A minibinder against the bacterial mRNA interferase RelE/StbE

An arginine on a helix of the bacterial mRNA interferase RelE/StbE meets the starting minibinder in three ways: it lies against an aromatic ring, forms a hydrogen bond with an amide and pairs with a carboxylate. Nearby are a strand, a cluster of aromatic residues and a second helix.

Target sequence: MAERKRLDFSISFRRAYQQLPAEIQAKVDKQLRLFKNNPGHPSLKIHPIRGTDGIWEAYVDIHYRFTFEIHKDWYLFRMVGTHDILKKEARR

Starting binder: MILAKLFAPFNKSENGIDEIIDLAEKSSKSEATKKSTIAKAEKLYRKVNAFATRKVEKALKKGATKEDFKEIKEVLKGVKKVQKDLKKEVQ

Predicted starting complex, target first:
Amino acid sequence: MAERKRLDFSISFRRAYQQLPAEIQAKVDKQLRLFKNNPGHPSLKIHPIRGTDGIWEAYVDIHYRFTFEIHKDWYLFRMVGTHDILKKEARR
Amino acid sequence: MILAKLFAPFNKSENGIDEIIDLAEKSSKSEATKKSTIAKAEKLYRKVNAFATRKVEKALKKGATKEDFKEIKEVLKGVKKVQKDLKKEVQ
Repeated sequence: MAERKRLDFSISFRRAYQQLPAEIQAKVDKQLRLFKNNPGHPSLKIHPIRGTDGIWEAYVDIHYRFTFEIHKDWYLFRMVGTHDILKKEARR
Repeated sequence: MILAKLFAPFNKSENGIDEIIDLAEKSSKSEATKKSTIAKAEKLYRKVNAFATRKVEKALKKGATKEDFKEIKEVLKGVKKVQKDLKKEVQ
């Protein structure tokens, strides 16, 4: 019954990821592994971004987050970075 | 940091596809040719992205092997050949 959604990574997400410090990349890898196994994992602290149409945010660490969309058969990862950078991305 | 190694070749390949779309939009070829080339480039992008998705998901679940990177290299070599052909259509 539970349908596994695929994880799709936008070019913006992949480019932003490449610019992250190595220690943050490692944390992002861990969070994406948790997400793939169980998007409901409490350490992800997933919540909708207010003022957007269907954009969600997940926790990486105190300063870093990633954003994504939820679709019927897939998740689209949109961006990763500091909280301030993601506020600008989410308003678009 | 396994995703860093996985993302790099896909990002490079997709930059090449973006270049094709930009060239097609600026091309002096017929509108039919430009539209056809852009459609082919978009189809190629979707295939590359689907392949990338499968490799990333496998890496997140089981790790990535040398065989995975060899396969990625060979597939993207084929994609580059298609990209060259698409560029010729609009140049």

All structures and effects on binding described here are a prediction model's estimates, presumably reasonable but not measured.

The arginine is target R14, and its partners are F7, N11 and E14 on the binder's first helix. The binder's second helix meets the target strand from R6 to F9. Each variant is made from and compared with the working design, the best so far, which is initially the starting binder.

Design 1. L to H at position 60 gives a large predicted loss. The leucine, on the second helix, rests against target L32 and R33. Histidine probably suits this patch less because it is flat and polar, although the variant cannot be placed reliably on the target.

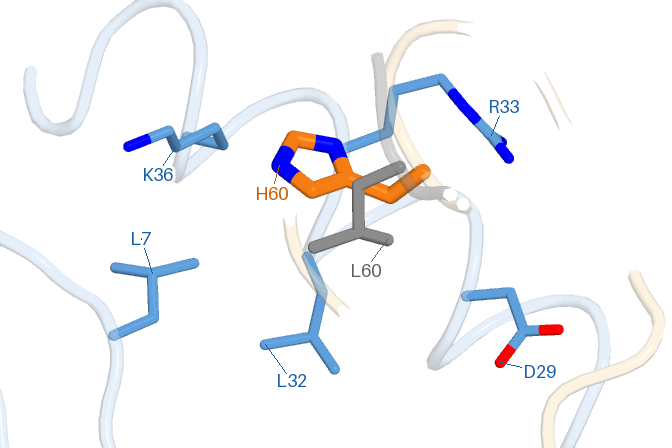
L to H at position 60, overlaid on the earlier pose near target L32 and R33, with the old side chain gray, the new one orange and target residues blue. Each close-up shows one of several predicted models, with close polar atoms joined by dashes; the discussion ignores those that don't recur across predictions.

Design 2. With T to Y at position 53, computed binding goes down sharply. The threonine only grazes target L7 and D8. No dependable complex emerges, but a large ring may not fit so close to the strand.

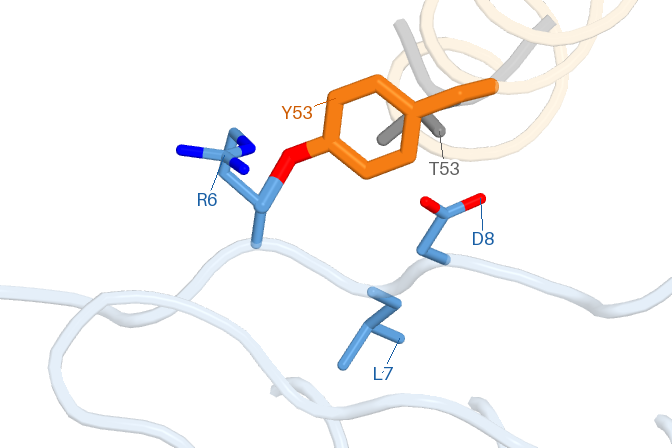
T to Y at position 53, beside target R6, L7 and D8.

Design 3. M to S at position 1 is predicted to be tolerated, and the working design keeps methionine. Packing against target A22, Q25 and A26 gives way to hydrogen bonds with target Y17 and D29. These may offset the loss of the bonds that the binder's backbone makes to the same two residues.

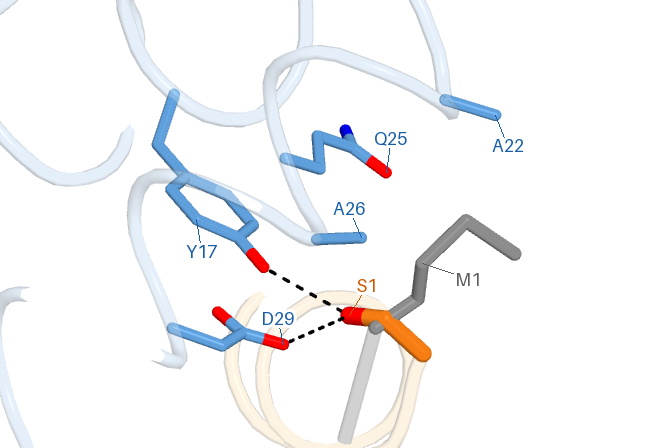
M to S at position 1, among target Y17, A22, Q25, A26 and D29.

Design 4. N to E at position 11 brings a predicted loss. The asparagine lies against target I11 and R14 and hydrogen-bonds to the latter. An acid might seem a natural partner for arginine, but its length or lack of a donor may count against it. The new pose is too uncertain to tell.

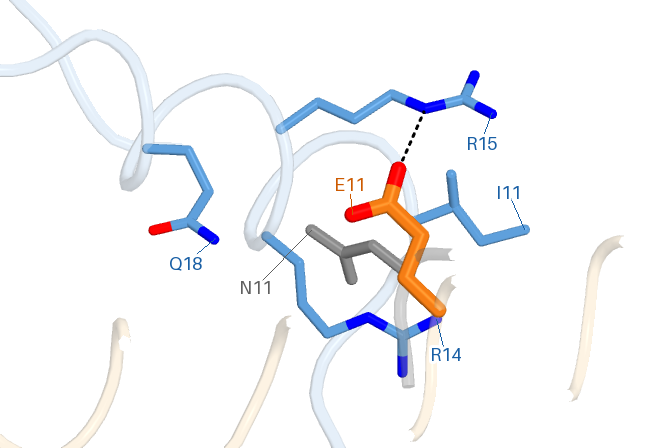
N to E at position 11, near target I11, R14, R15 and Q18.

Design 5. A to S at position 8 leaves computed binding about level and is not retained. Both side chains merely brush target Q18, so the hydroxyl appears to add little.

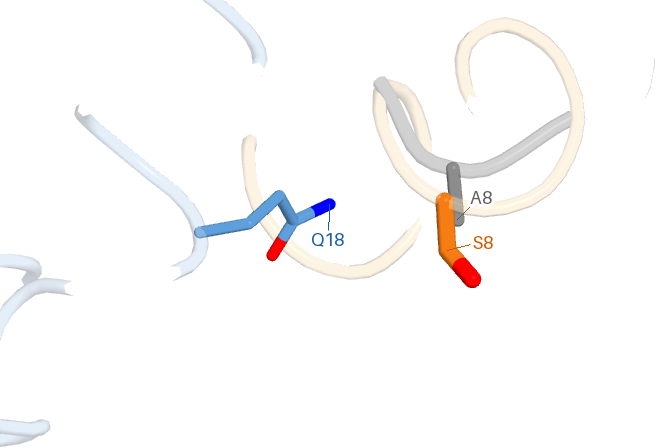
A to S at position 8, next to target Q18.

Design 6. M to F at position 1, L to S at position 3 and F to S at position 7 are together predicted to be very damaging. Binder L3 covers target Y17 and D29, while binder F7 nestles among target F9, F13, R14 and Y17. Two serines would remove much of this nonpolar cover, though no change is isolated and the new contacts are unresolved.

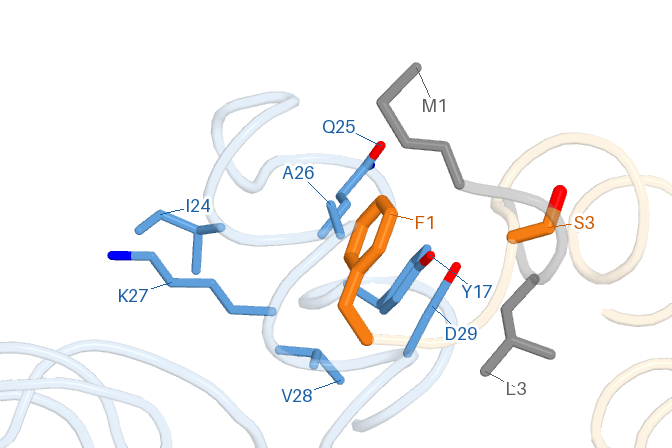
M to F at position 1 and L to S at position 3, overlaid on the earlier pose near target Y17, Q25, A26 and D29.

Design 7. Computed binding goes down with L to D at position 3, F to V at position 7 and E to D at position 14. No clear pose results. Plausibly, binder D3 repels target D29, valine underfills the aromatic cluster, or the shorter acid reaches target R14 less easily.

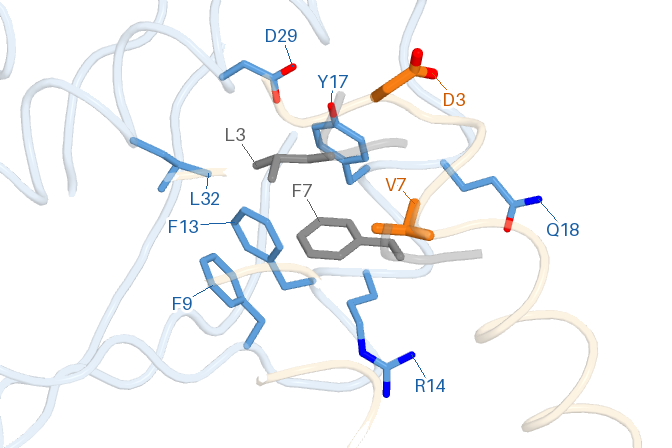
F to V at position 7 and L to D at position 3, facing target F9, F13, Y17 and D29.

Design 8. I to M at position 2, L to V at position 3 and N to S at position 15 produce a large predicted loss. In the working design, the backbone of I2 bonds to target D29, L3 touches target Y17, and N15 bonds to target R15. Shorter side chains may miss the last two contacts, but the variant's placement is uncertain.

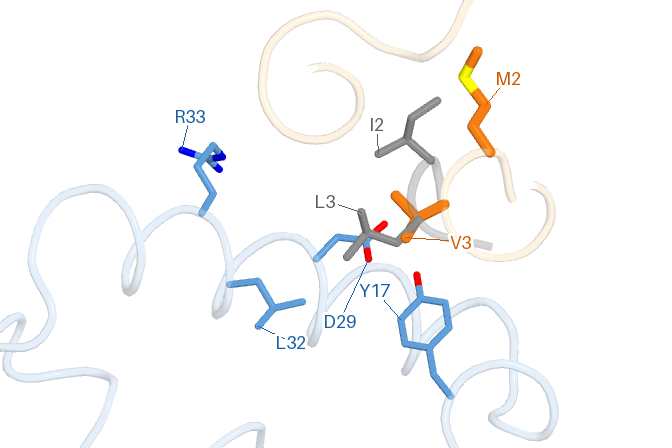
L to V at position 3 and I to M at position 2, near target Y17 and D29.

Design 9. E to W at position 57 is predicted to be severely damaging. The glutamate lies along target R6, hydrogen-bonds to the backbone of target L7 and forms a salt bridge with target K36. Tryptophan yields no trustworthy pose, and a bulky, neutral ring is unlikely to replace that network.

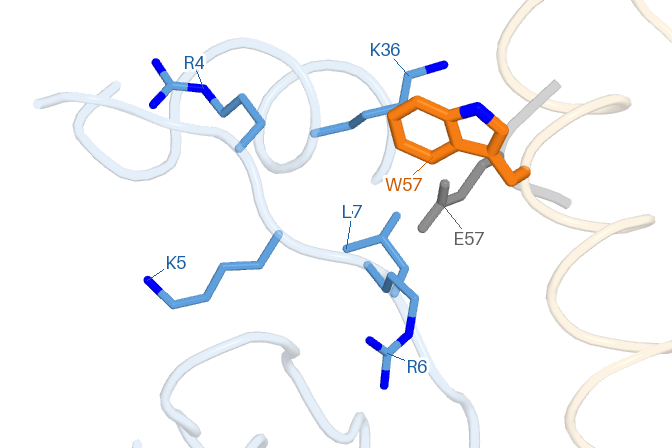
E to W at position 57, beside target R6, L7 and K36.

Design 10. D to N at position 18 makes little difference to computed binding, and aspartate stays. The salt bridge to target R15 disappears with no lasting contact in its place, which suggests that this pair contributes little.

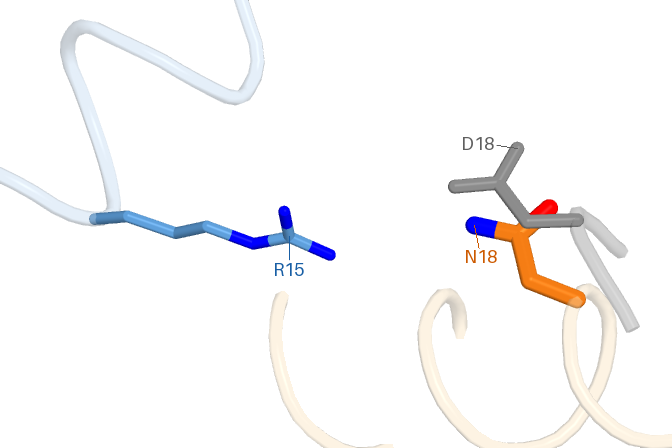
D to N at position 18, opposite target R15.

Design 11. L to F at position 3, E to I at position 14 and L to M at position 60 send computed binding far down. The set removes an acid paired with target R14 and reshapes the side chains facing target Y17 and L32. With three changes and no reliable complex, the cause remains open.

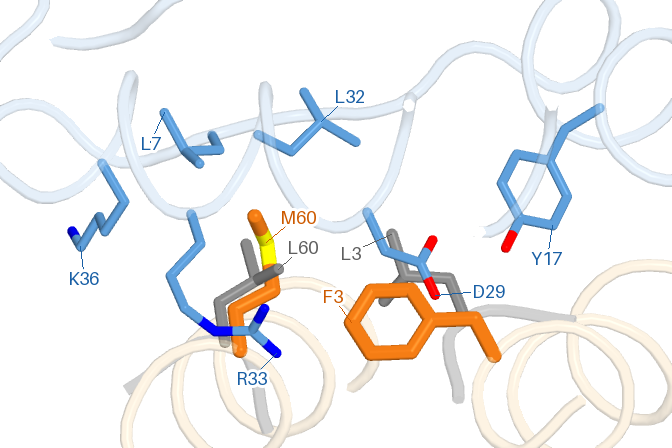
L to M at position 60 and L to F at position 3, overlaid on the earlier pose near target Y17, D29, L32 and R33.

Design 12. E to Q at position 57 is a predicted loss. Glutamine keeps the size of glutamate but lacks the charge that pairs with target K36. Although the pose is uncertain, this points to a role for the charge.

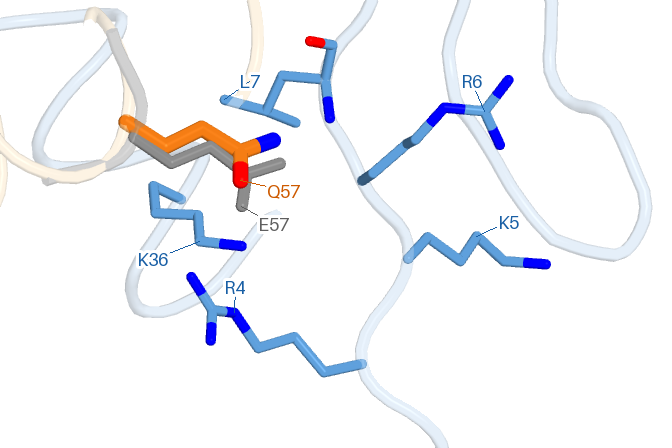
E to Q at position 57, overlaid on the earlier pose beside target R6, L7 and K36.

Design 13. T to N at position 53 gives a large predicted gain and becomes part of the working design. Where threonine hardly reaches the strand, asparagine rests on target D8 and hydrogen-bonds both to it and to the backbone of target F9. An amide, being both donor and acceptor, suits a strand's exposed polar groups. Binder L60 also gains contact with target K36, while binder M1 and N49 lose bonds to target D29 and D8, respectively.

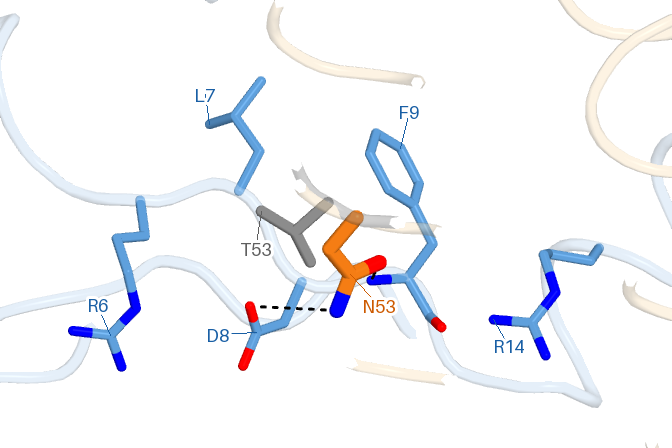
T to N at position 53, alongside target L7, D8 and F9.

Design 14. M to W at position 1 is predicted to be damaging. Tryptophan still touches target A22 and A26 and adds a bond to the A22 backbone, but it leaves target Q25, and binder L60 parts from target K36. The rigid ring may fit this helix surface less well than flexible methionine.

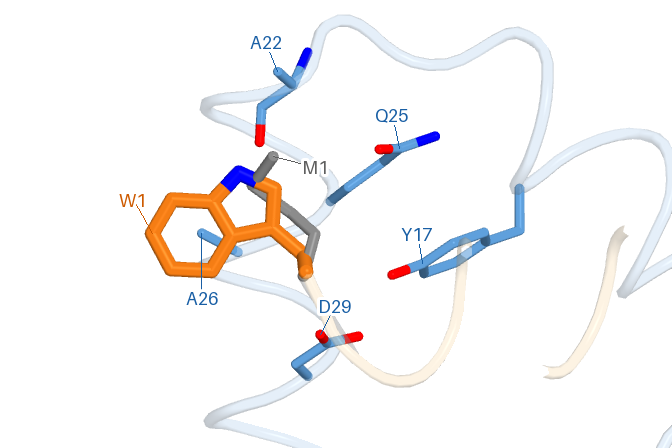
M to W at position 1, near target A22, Q25 and A26.

Design 15. With E to S at position 14, E to D at position 57 and K to E at position 61, computed binding goes up greatly, and all three are carried forward. Serine replaces the salt bridge to target R14 with a hydrogen bond, and aspartate preserves the links to target R6, L7 and K36. Binder K61 has no stable partner, whereas E61 pairs with target R4 and lies against target K36, so an acid seems better matched to this basic patch. Binder N11 adds contacts with target R15 and Q18, and binder L60 with target F9. No single change can be given the credit.

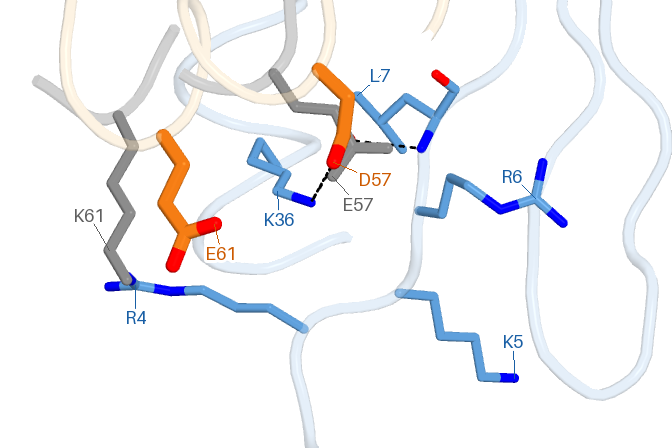
E to D at position 57 and K to E at position 61, among target R4, R6, L7 and K36.

Design 16. M to L at position 1, A to D at position 4 and A to R at position 8 are predicted to be neutral overall and are not adopted. Leucine covers much the same surface as methionine. Aspartate keeps the backbone bond to target Y17 without alanine's packing, and arginine still only skims target Q18.

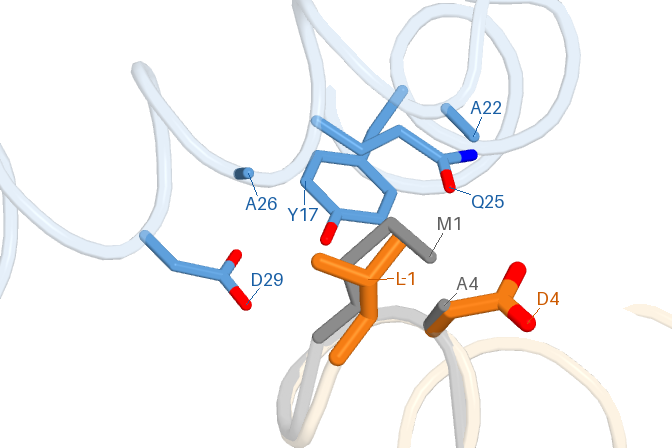
M to L at position 1 and A to D at position 4, near target Y17, A22, Q25 and A26.

Design 17. F to I at position 7, N to V at position 53 and L to I at position 60 lead to a predicted loss. Binder I7 no longer reaches target F9 and F13, V53 cannot bond to the target F9 backbone, and binder I2 and L3 lose their backbone bonds to target D29. Binder I60 keeps all of leucine's partners and adds target L7, so the other two changes are likelier causes, though neither is isolated.

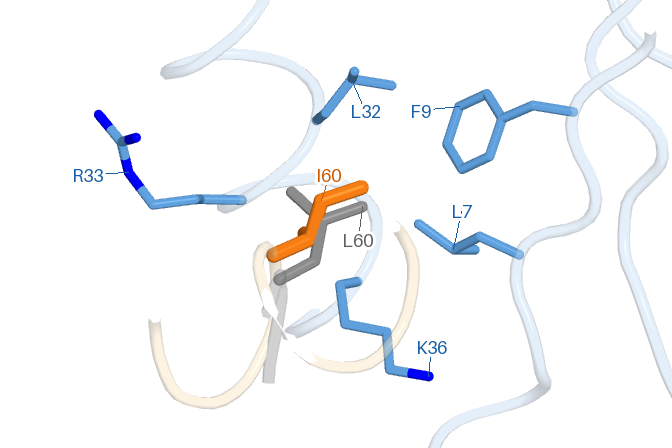
L to I at position 60, surrounded by target L7, F9, L32, R33 and K36.

Design 18. Y to Q at position 45 is predicted to be advantageous and is kept. Both side chains rest on target I11 from the second helix, so their own contacts do not explain the gain. A new bond from the backbone of binder F10 to target R14 may reflect a small adjustment of the first helix.

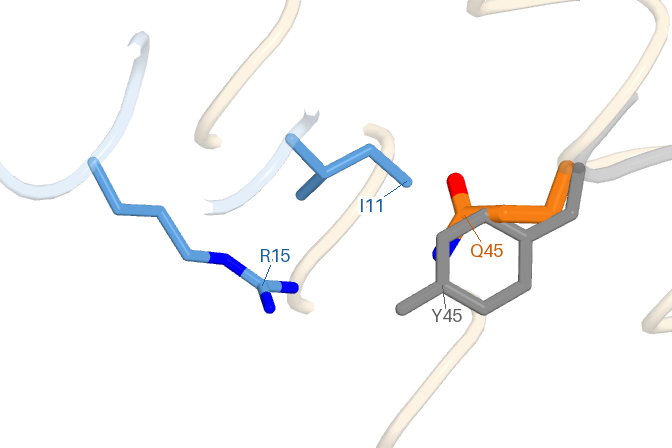
Y to Q at position 45, near target I11 and R15.

Design 18 is the best of the series, with computed binding far above that of the start and a confidently predicted interface. It differs from the start by S14, Q45, N53, D57 and E61.

Final binder: MILAKLFAPFNKSSNGIDEIIDLAEKSSKSEATKKSTIAKAEKLQRKVNAFANRKVDKALEKGATKEDFKEIKEVLKGVKKVQKDLKKEVQ

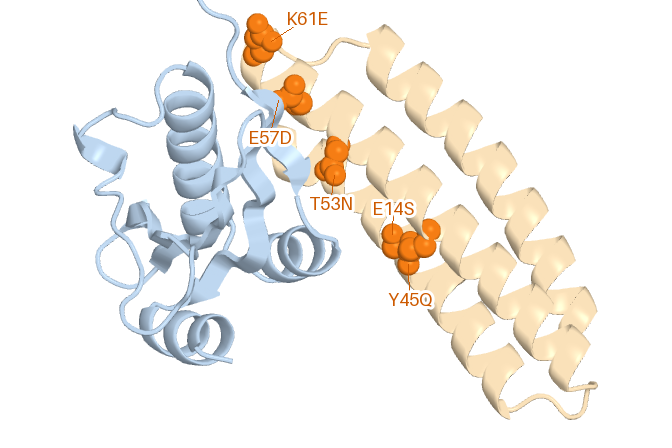
The whole final complex, with the target pale blue, the binder pale orange and the side chains that differ from the start as orange spheres.

Along the target's strand and the neighboring lysine, the predictions favor a small amide at binder position 53 and an acid at 57, both bonding to the target backbone. An acid at 61 and serine at 14 are favored as part of a set with D57, although in the final model E61 retains only its contact with target K36. Nonpolar packing comes from binder F7 in the aromatic cluster and the leucines at 3 and 60. Around target I11 and R14, neutral amides are favored at binder positions 11 and 45.

Binder positions 8 and 18 appear permissive, and position 1 accepts serine or, in combination, leucine. The predictions argue against bulky rings at 1, 53 and 57, a neutral residue at 57, glutamate at 11, histidine at 60, and combinations that shrink the side chains at 3 or 7.